Client: How does a nanobody grip a surface that mixes acidic and basic side chains with histidines and hydrophobic patches? The target is a DNA-binding MarR family transcriptional regulator from Novosphingobium.

Target sequence: MASDAAPPATIEALEAQLSYLINRLASHGQSRLGAMLKQSGASLIVLRTLSVLHIEGGLTINEIAERTFSEQSKASRTIDSMVAAGLVERHTPDNDLRRREVVLTQAGRKLLLDCWPQMELFNALVCKGISEEDLATTRRVLMAMTANLRP

Starting nanobody: QVQLVESGGGLVQAGDSLRLSCAASGRTNINGAMGWFRQALGKEREFVAVINLRRGSTYYTDSVKGRFTISRDNAKNTVYLQMNSLKPEDTAVYYCARFLGGIWSRSYRGEIEAYWGQGTQVTVSS

Structure prediction before any mutation:
Amino acid sequence: MASDAAPPATIEALEAQLSYLINRLASHGQSRLGAMLKQSGASLIVLRTLSVLHIEGGLTINEIAERTFSEQSKASRTIDSMVAAGLVERHTPDNDLRRREVVLTQAGRKLLLDCWPQMELFNALVCKGISEEDLATTRRVLMAMTANLRP
Amino acid sequence: QVQLVESGGGLVQAGDSLRLSCAASGRTNINGAMGWFRQALGKEREFVAVINLRRGSTYYTDSVKGRFTISRDNAKNTVYLQMNSLKPEDTAVYYCARFLGGIWSRSYRGEIEAYWGQGTQVTVSS
């Protein structure tokens, strides 16, 4: 009988909810990785942007925002600074003059490769002491939860 | 690894057309880009055209816009360069390139992480 939905009675119960755990992990992870990247001069959104452009080859600011989990305005400001730093360029495809694509430069690729060992260290830290079986289950479950929230 | 085989070059007169093909084999996918560069005798290799394989976005150097068309057939891992209204200035060795990780630049001056073909000569006489 689940007709009476009340908030958790204790902080411990609230913090044990999966939505709380996911947000806490994301917050701690973003803070830790950001600190690890600080000396390289890359922020997390810059690293994510470089990573998706490395794979996709050309994306609009809206597409970058979606893939980097950021708001369009923040993605736009980030791209402006990356253009100024020579890490990306803006191009208009000749077969679609309404599309403004951001593409990676060689300097942008170099920064991504210079930062990637820190990403590997971060991933190793997050997964420390967790069995491969549990990690496989976690990946499957997180993907399923994400799929439940897509429109 | 990726191997690239160009074909379709030749000797033509100004105003003629040629169609270049570049077939890719090996570890291929639809991420990234393929394109054409050219190198005239005594000059640096220069960008001609590129196509994003997934999205189909195309980019051309200014001197070929309206005359050249790049296209792709992802099922055959092949890109084409249709060259119309050829000019003597288009004379060059044309190289196919497959870019790793989507890196390319309209202003390329000689260094790109890419697989390259052997080149095919295009000669346009007046």

Consultant: It has to match charge and shape together. The structures and binding effects here are all computed, so experiments could tell a different story. Residues are numbered sequentially along each chain, without an antibody scheme.

Client: The binder's Gly101, in CDR3, only grazes target His54 and Ile55. Does G101D reduce binding?

Consultant: Yes, predicted binding falls sharply, and the variant has no dependable pose. Aspartate may crowd this spot or restrict a backbone that needs glycine's freedom.

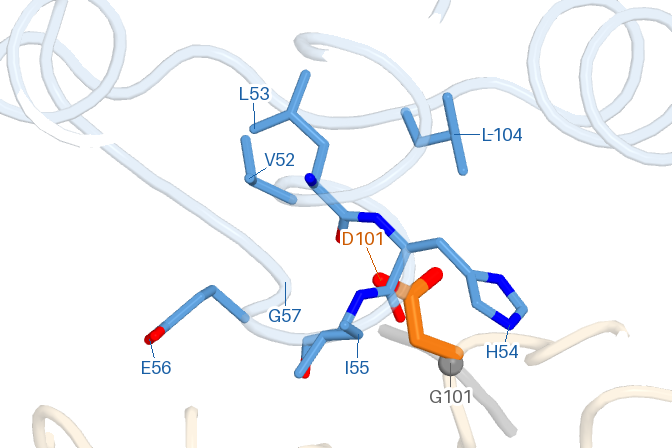
G101D overlaid on the earlier pose near target His54, Ile55 and Glu56, with the old side chain gray, the new one orange and target residues blue. Dashes in these pictures mark polar contacts in a single prediction; the text goes by what most predictions agree on, which may be fewer bonds.

Client: The binder's Arg54, in CDR2, brushes target Glu56, and its Arg106, in CDR3, rests against target His91. How would you characterise R54Y/R106K?

Consultant: Unfavourable: modelled binding suffers, and the placement becomes uncertain. Losing a positive charge near Glu56 could matter, but the two substitutions cannot be separated.

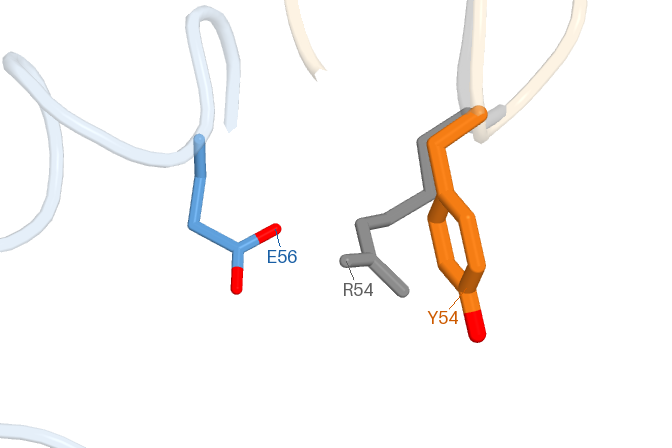
R54Y overlaid on the earlier pose beside target Glu56.

Client: The binder's Arg55, in CDR2, forms salt bridges with target Glu56 and Glu63, though target Arg67 and Arg99 lie close. Does R55Y enhance binding?

Consultant: No, it greatly reduces predicted binding, leaving no reliable pose. Pairing with the glutamates probably outweighs repulsion from the arginines, and tyrosine has no charge to offer.

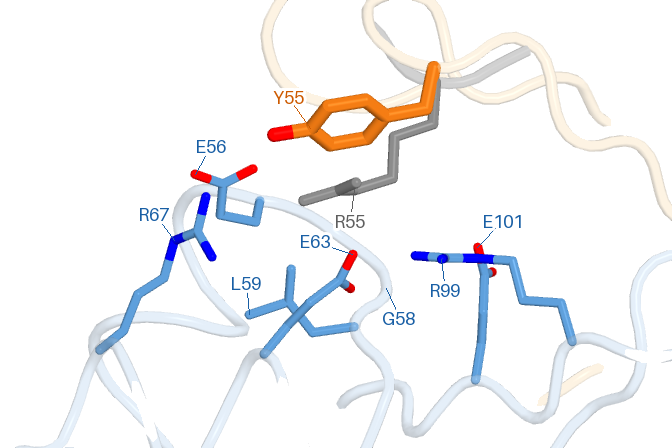
R55Y overlaid on the earlier pose among target Glu56, Glu63, Arg67 and Arg99.

Client: In CDR2, the binder's Tyr59 lies against target His91 and Pro93 and hydrogen-bonds to target Glu101. Its Gly102, in CDR3, skims target His54 and Gly57. Is Y59L/G102S expected to increase affinity?

Consultant: No, a decrease is expected, and the pose is in doubt. Leucine lacks the ring and hydroxyl, while serine adds bulk, so either could be responsible.

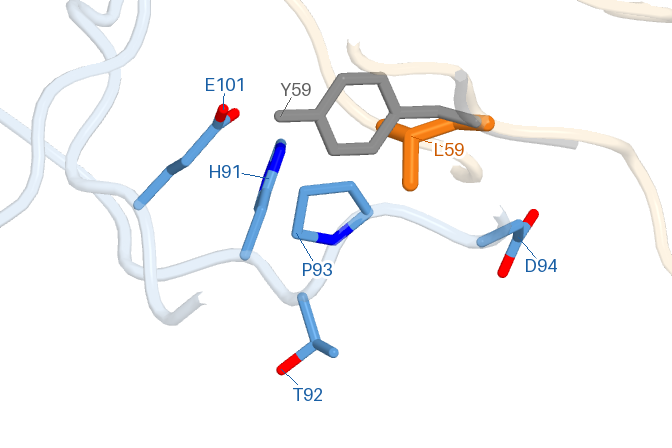
Y59L beside target His91, Pro93 and Glu101.

Client: Would Y59E alone, replacing that same ring, compromise the binder's hold?

Consultant: Yes, the predicted hold weakens, with no trustworthy placement. Glutamate gives up the aromatic surface and would bring negative charge toward target Glu101. Both replacements fit a preference for tyrosine here.

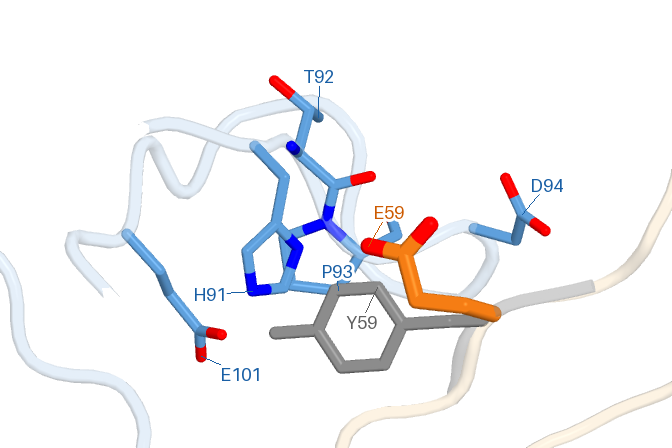
Y59E beside target His91, Pro93, Asp94 and Glu101.

Client: The binder's Ile103, in CDR3, nestles against target Leu104 and Arg109. Is binding diminished with I103Q?

Consultant: Yes, heavily diminished in the prediction, and no convincing pose emerges. The leucine and the arginine's hydrocarbon stem probably want a substantial nonpolar surface, which glutamine supplies poorly.

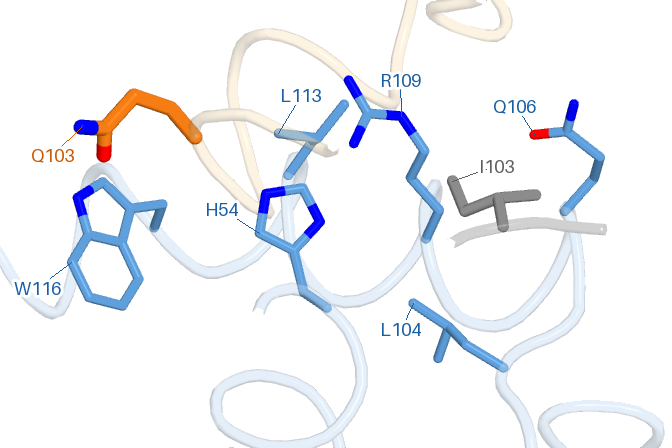
I103Q overlaid on the earlier pose near target His54, Leu104 and Arg109.

Client: The backbone of the binder's Gly56, in CDR2, hydrogen-bonds to target Asn95. Does G56K reduce binding?

Consultant: No, computed binding holds about level. The backbone bond survives and the lysine finds no partner, which probably explains the indifference. The working design keeps glycine.

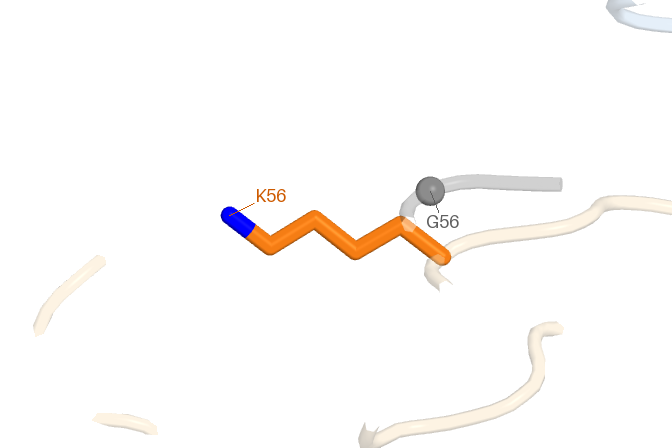
G56K, with no target residue close enough to be drawn.

Client: The binder's Glu113, in CDR3, leans on target Arg109 and forms a salt bridge with it. What is the effect of E113G?

Consultant: Neutral: predicted binding is essentially unaltered. Glycine hardly reaches Arg109, while binder Glu111 now meets target Gln106. Either that compensates or the bridge contributes little. The substitution is not kept.

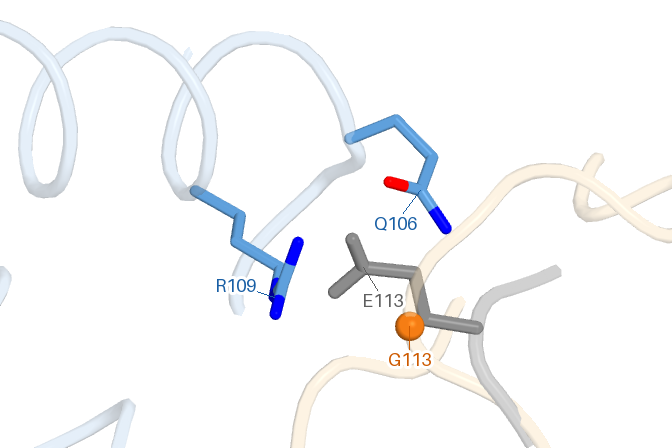
E113G near target Gln106 and Arg109.

Client: Beside the binder's Arg55, with its glutamate bridges, its Ser57 touches target Pro93 and hydrogen-bonds to target Glu101. Does R55Y/S57Y enhance binding?

Consultant: No, it reduces modelled binding, and the pose is unsettled. The loss is smaller than with R55Y alone, but without dependable contacts that difference goes unexplained.

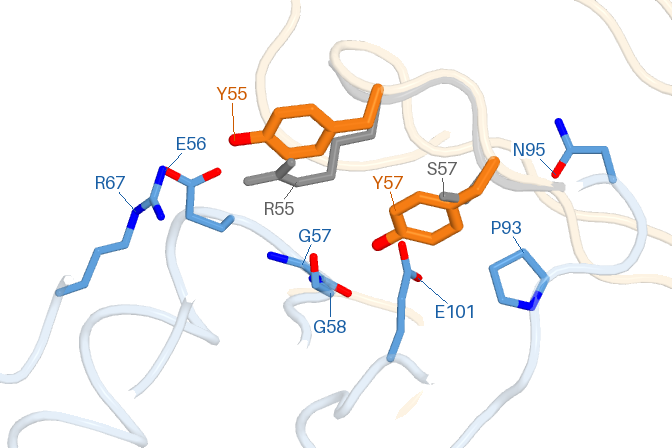
R55Y/S57Y overlaid on the earlier pose near target Glu56, Arg67, Pro93 and Glu101.

Client: Is R55K/I103T expected to increase affinity? It alters both the binder arginine bridging target Glu56 and Glu63 and the isoleucine against target Leu104 and Arg109.

Consultant: No, a large decrease is expected, with no credible pose. Lysine keeps the charge but lacks arginine's broad hydrogen-bonding head, and threonine offers less nonpolar surface. Their shares of the loss are unknown.

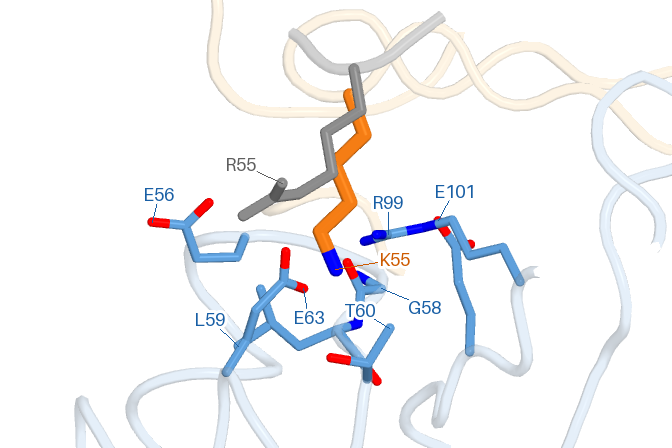
R55K overlaid on the earlier pose near target Glu56, Glu63 and Arg99.

Client: Would R106P, at the binder position resting against target His91, compromise the hold?

Consultant: Unlikely; the predicted hold tightens. Proline still lies against His91, so that contact appears not to need a charge. Its ring may steady CDR3, though the contacts alone do not explain the gain. R106P enters the working design.

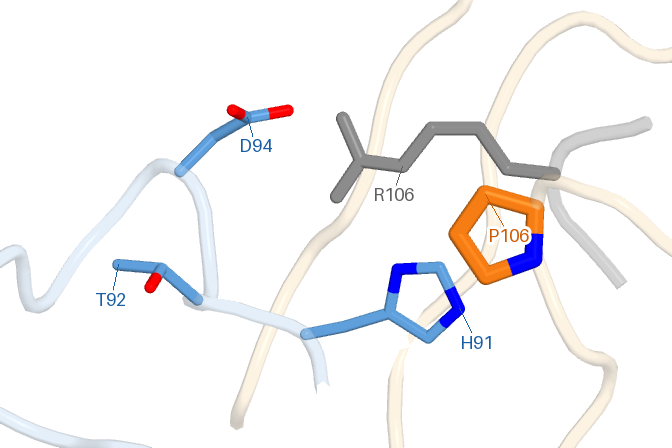
R106P near target His91, Thr92 and Asp94.

Client: The binder's Thr58, in CDR2, makes backbone hydrogen bonds to target Asp94 and Asn95, and its side chain touches and hydrogen-bonds to Asn95. Binder Ile103 now only grazes target Leu104. Is binding diminished with T58I/I103Y?

Consultant: No, predicted binding is enhanced. Ile58 loses the side-chain hydrogen bond but keeps the backbone bonds and the packing. Tyr103 settles against target Leu104 and Arg109, plausibly supplying the broad surface that glutamine and threonine lack. Neither can be credited alone, and both are carried forward.

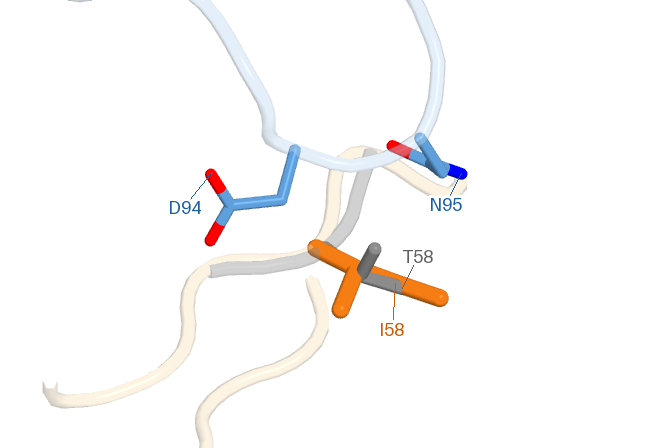
T58I beside target Asp94 and Asn95.

Client: The binder's Ile112, in CDR3, has no consistent contact with the target. Does I112F reduce binding?

Consultant: Yes, computed binding drops. Phenylalanine makes only glancing contact with target Arg109, which does not explain the loss. The ring might disturb the loop's own packing.

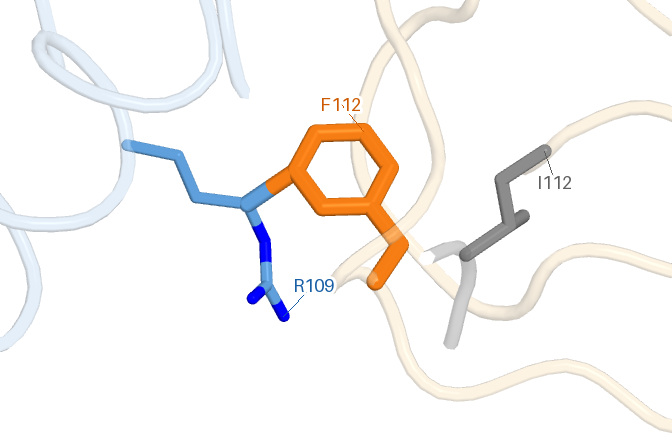
I112F near target Arg109, with the old binder overlaid on the new pose.

Client: In the working design, the binder's Gly102 shares a backbone-to-backbone hydrogen bond with target His54. How would you characterise G102T?

Consultant: Unfavourable: predicted binding suffers. Threonine bonds to the His54 backbone through its side chain instead. Binder Tyr103 leaves target Leu104 for target Gly57, Gly58 and Glu101. Binder Asn52 loses its hydrogen bond to target Glu56, and binder Tyr59 its bond to Glu101. The added bulk seems to displace the loop.

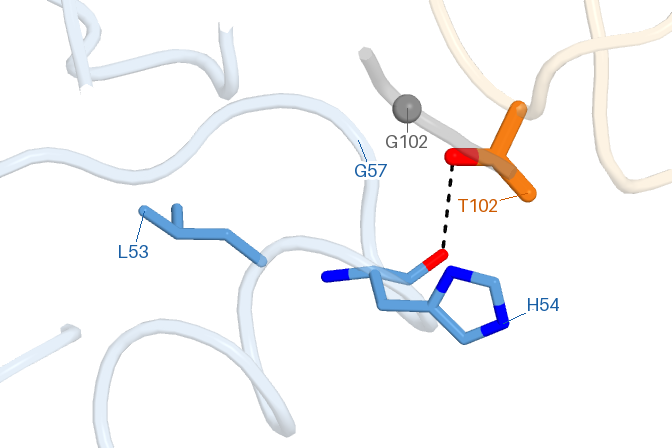
G102T beside target Leu53, His54 and Gly57.

Client: Does G102I, at that same glycine bonded to target His54, enhance binding?

Consultant: No, it reduces modelled binding. Isoleucine touches target Arg109, but the His54 bond disappears and binder Tyr103 again leaves target Leu104. Polar or nonpolar, a side chain here appears to get in the way.

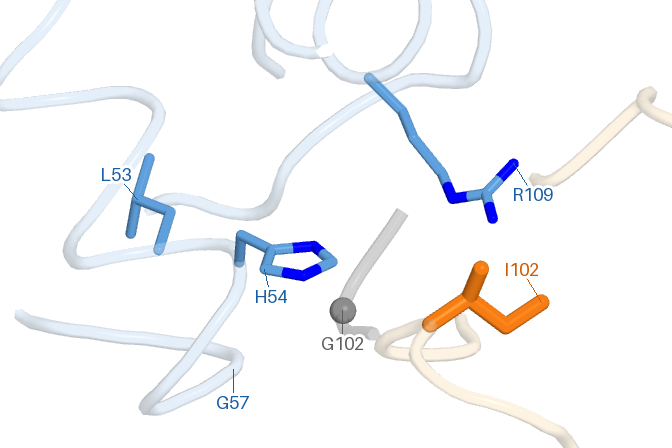
G102I near target Leu53, His54, Gly57 and Arg109.

Client: The binder's Arg55 currently forms a salt bridge with target Glu63, still near target Arg67 and Arg99. Is R55Q expected to increase affinity?

Consultant: No, a decrease is expected. Glutamine hydrogen-bonds to the backbone of target Glu56, but the bridge is gone and the pose shifts. Binder Asn52 and Tyr59 lose their hydrogen bonds, and binder Tyr103 moves as it does with G102T. Arginine probably anchors the whole arrangement.

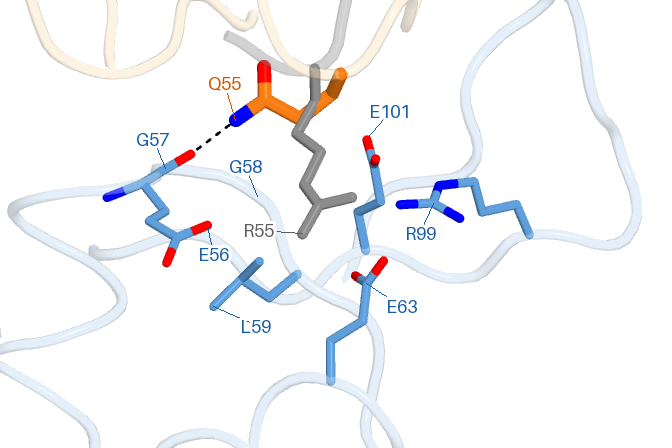
R55Q among target Glu56, Leu59, Glu63 and Arg99.

Client: The binder's Asn52, in CDR2, hydrogen-bonds to the backbone of target Glu56. Would N52R compromise the hold?

Consultant: Unlikely; the hold is predicted to tighten. Arginine trades that bond for contact with target Gly58 and a salt bridge with target Glu101, probably helped by its reach and charge. Binder Arg55 gains packing against target Glu63, Tyr103 a hydrogen bond to target His54, and Glu111 contact with target Gln106. Binder Arg54 and Tyr108 lose packing against target Glu56 and Gln106, respectively. N52R is kept.

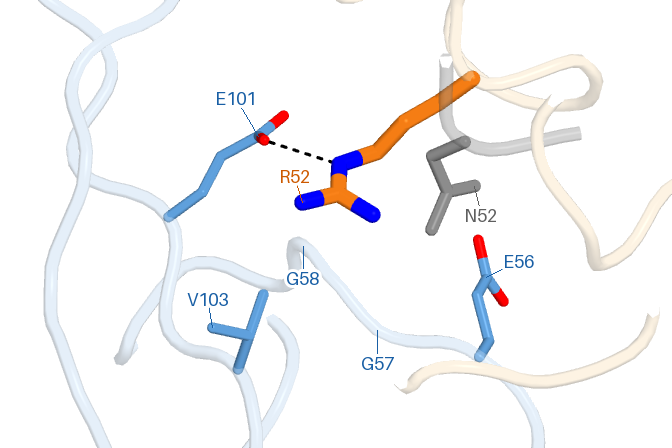
N52R near target Glu56, Gly58 and Glu101.

Client: Which design comes out best overall?

Consultant: The one carrying N52R/T58I/I103Y/R106P. Its predicted binding is far better than that of the starting nanobody, and its interface is modelled with confidence.

Final sequence: QVQLVESGGGLVQAGDSLRLSCAASGRTNINGAMGWFRQALGKEREFVAVIRLRRGSIYYTDSVKGRFTISRDNAKNTVYLQMNSLKPEDTAVYYCARFLGGYWSPSYRGEIEAYWGQGTQVTVSS

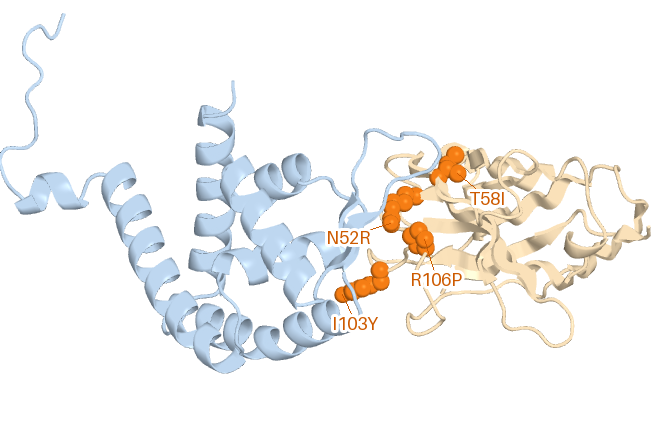
The final complex, with the target pale blue, the binder pale orange and side chains that differ from the start as orange spheres.

Client: So what does this target want from a binder?

Consultant: The predictions favour arginines in CDR2 facing the target's glutamates: Arg52 for Glu101, Arg54 for Glu56, and Arg55 for Glu56 and Glu63. Binder Tyr59 suits target His91 and Pro93 while bonding to Glu101. Binder positions 56 and 58 hold the target's Asp94 and Asn95 loop largely through their backbones, leaving some freedom of side chain.

In the binder's CDR3, they favour glycines at 101 and 102, a large hydrophobic or aromatic residue at 103 against target Leu104 and Arg109, and proline at 106 against target His91. The salt bridge from binder Glu113 appears dispensable. They argue against replacing the binder's Arg55 or Tyr59, adding side chains at those CDR3 glycines, putting a polar aliphatic residue at 103, or placing phenylalanine at 112.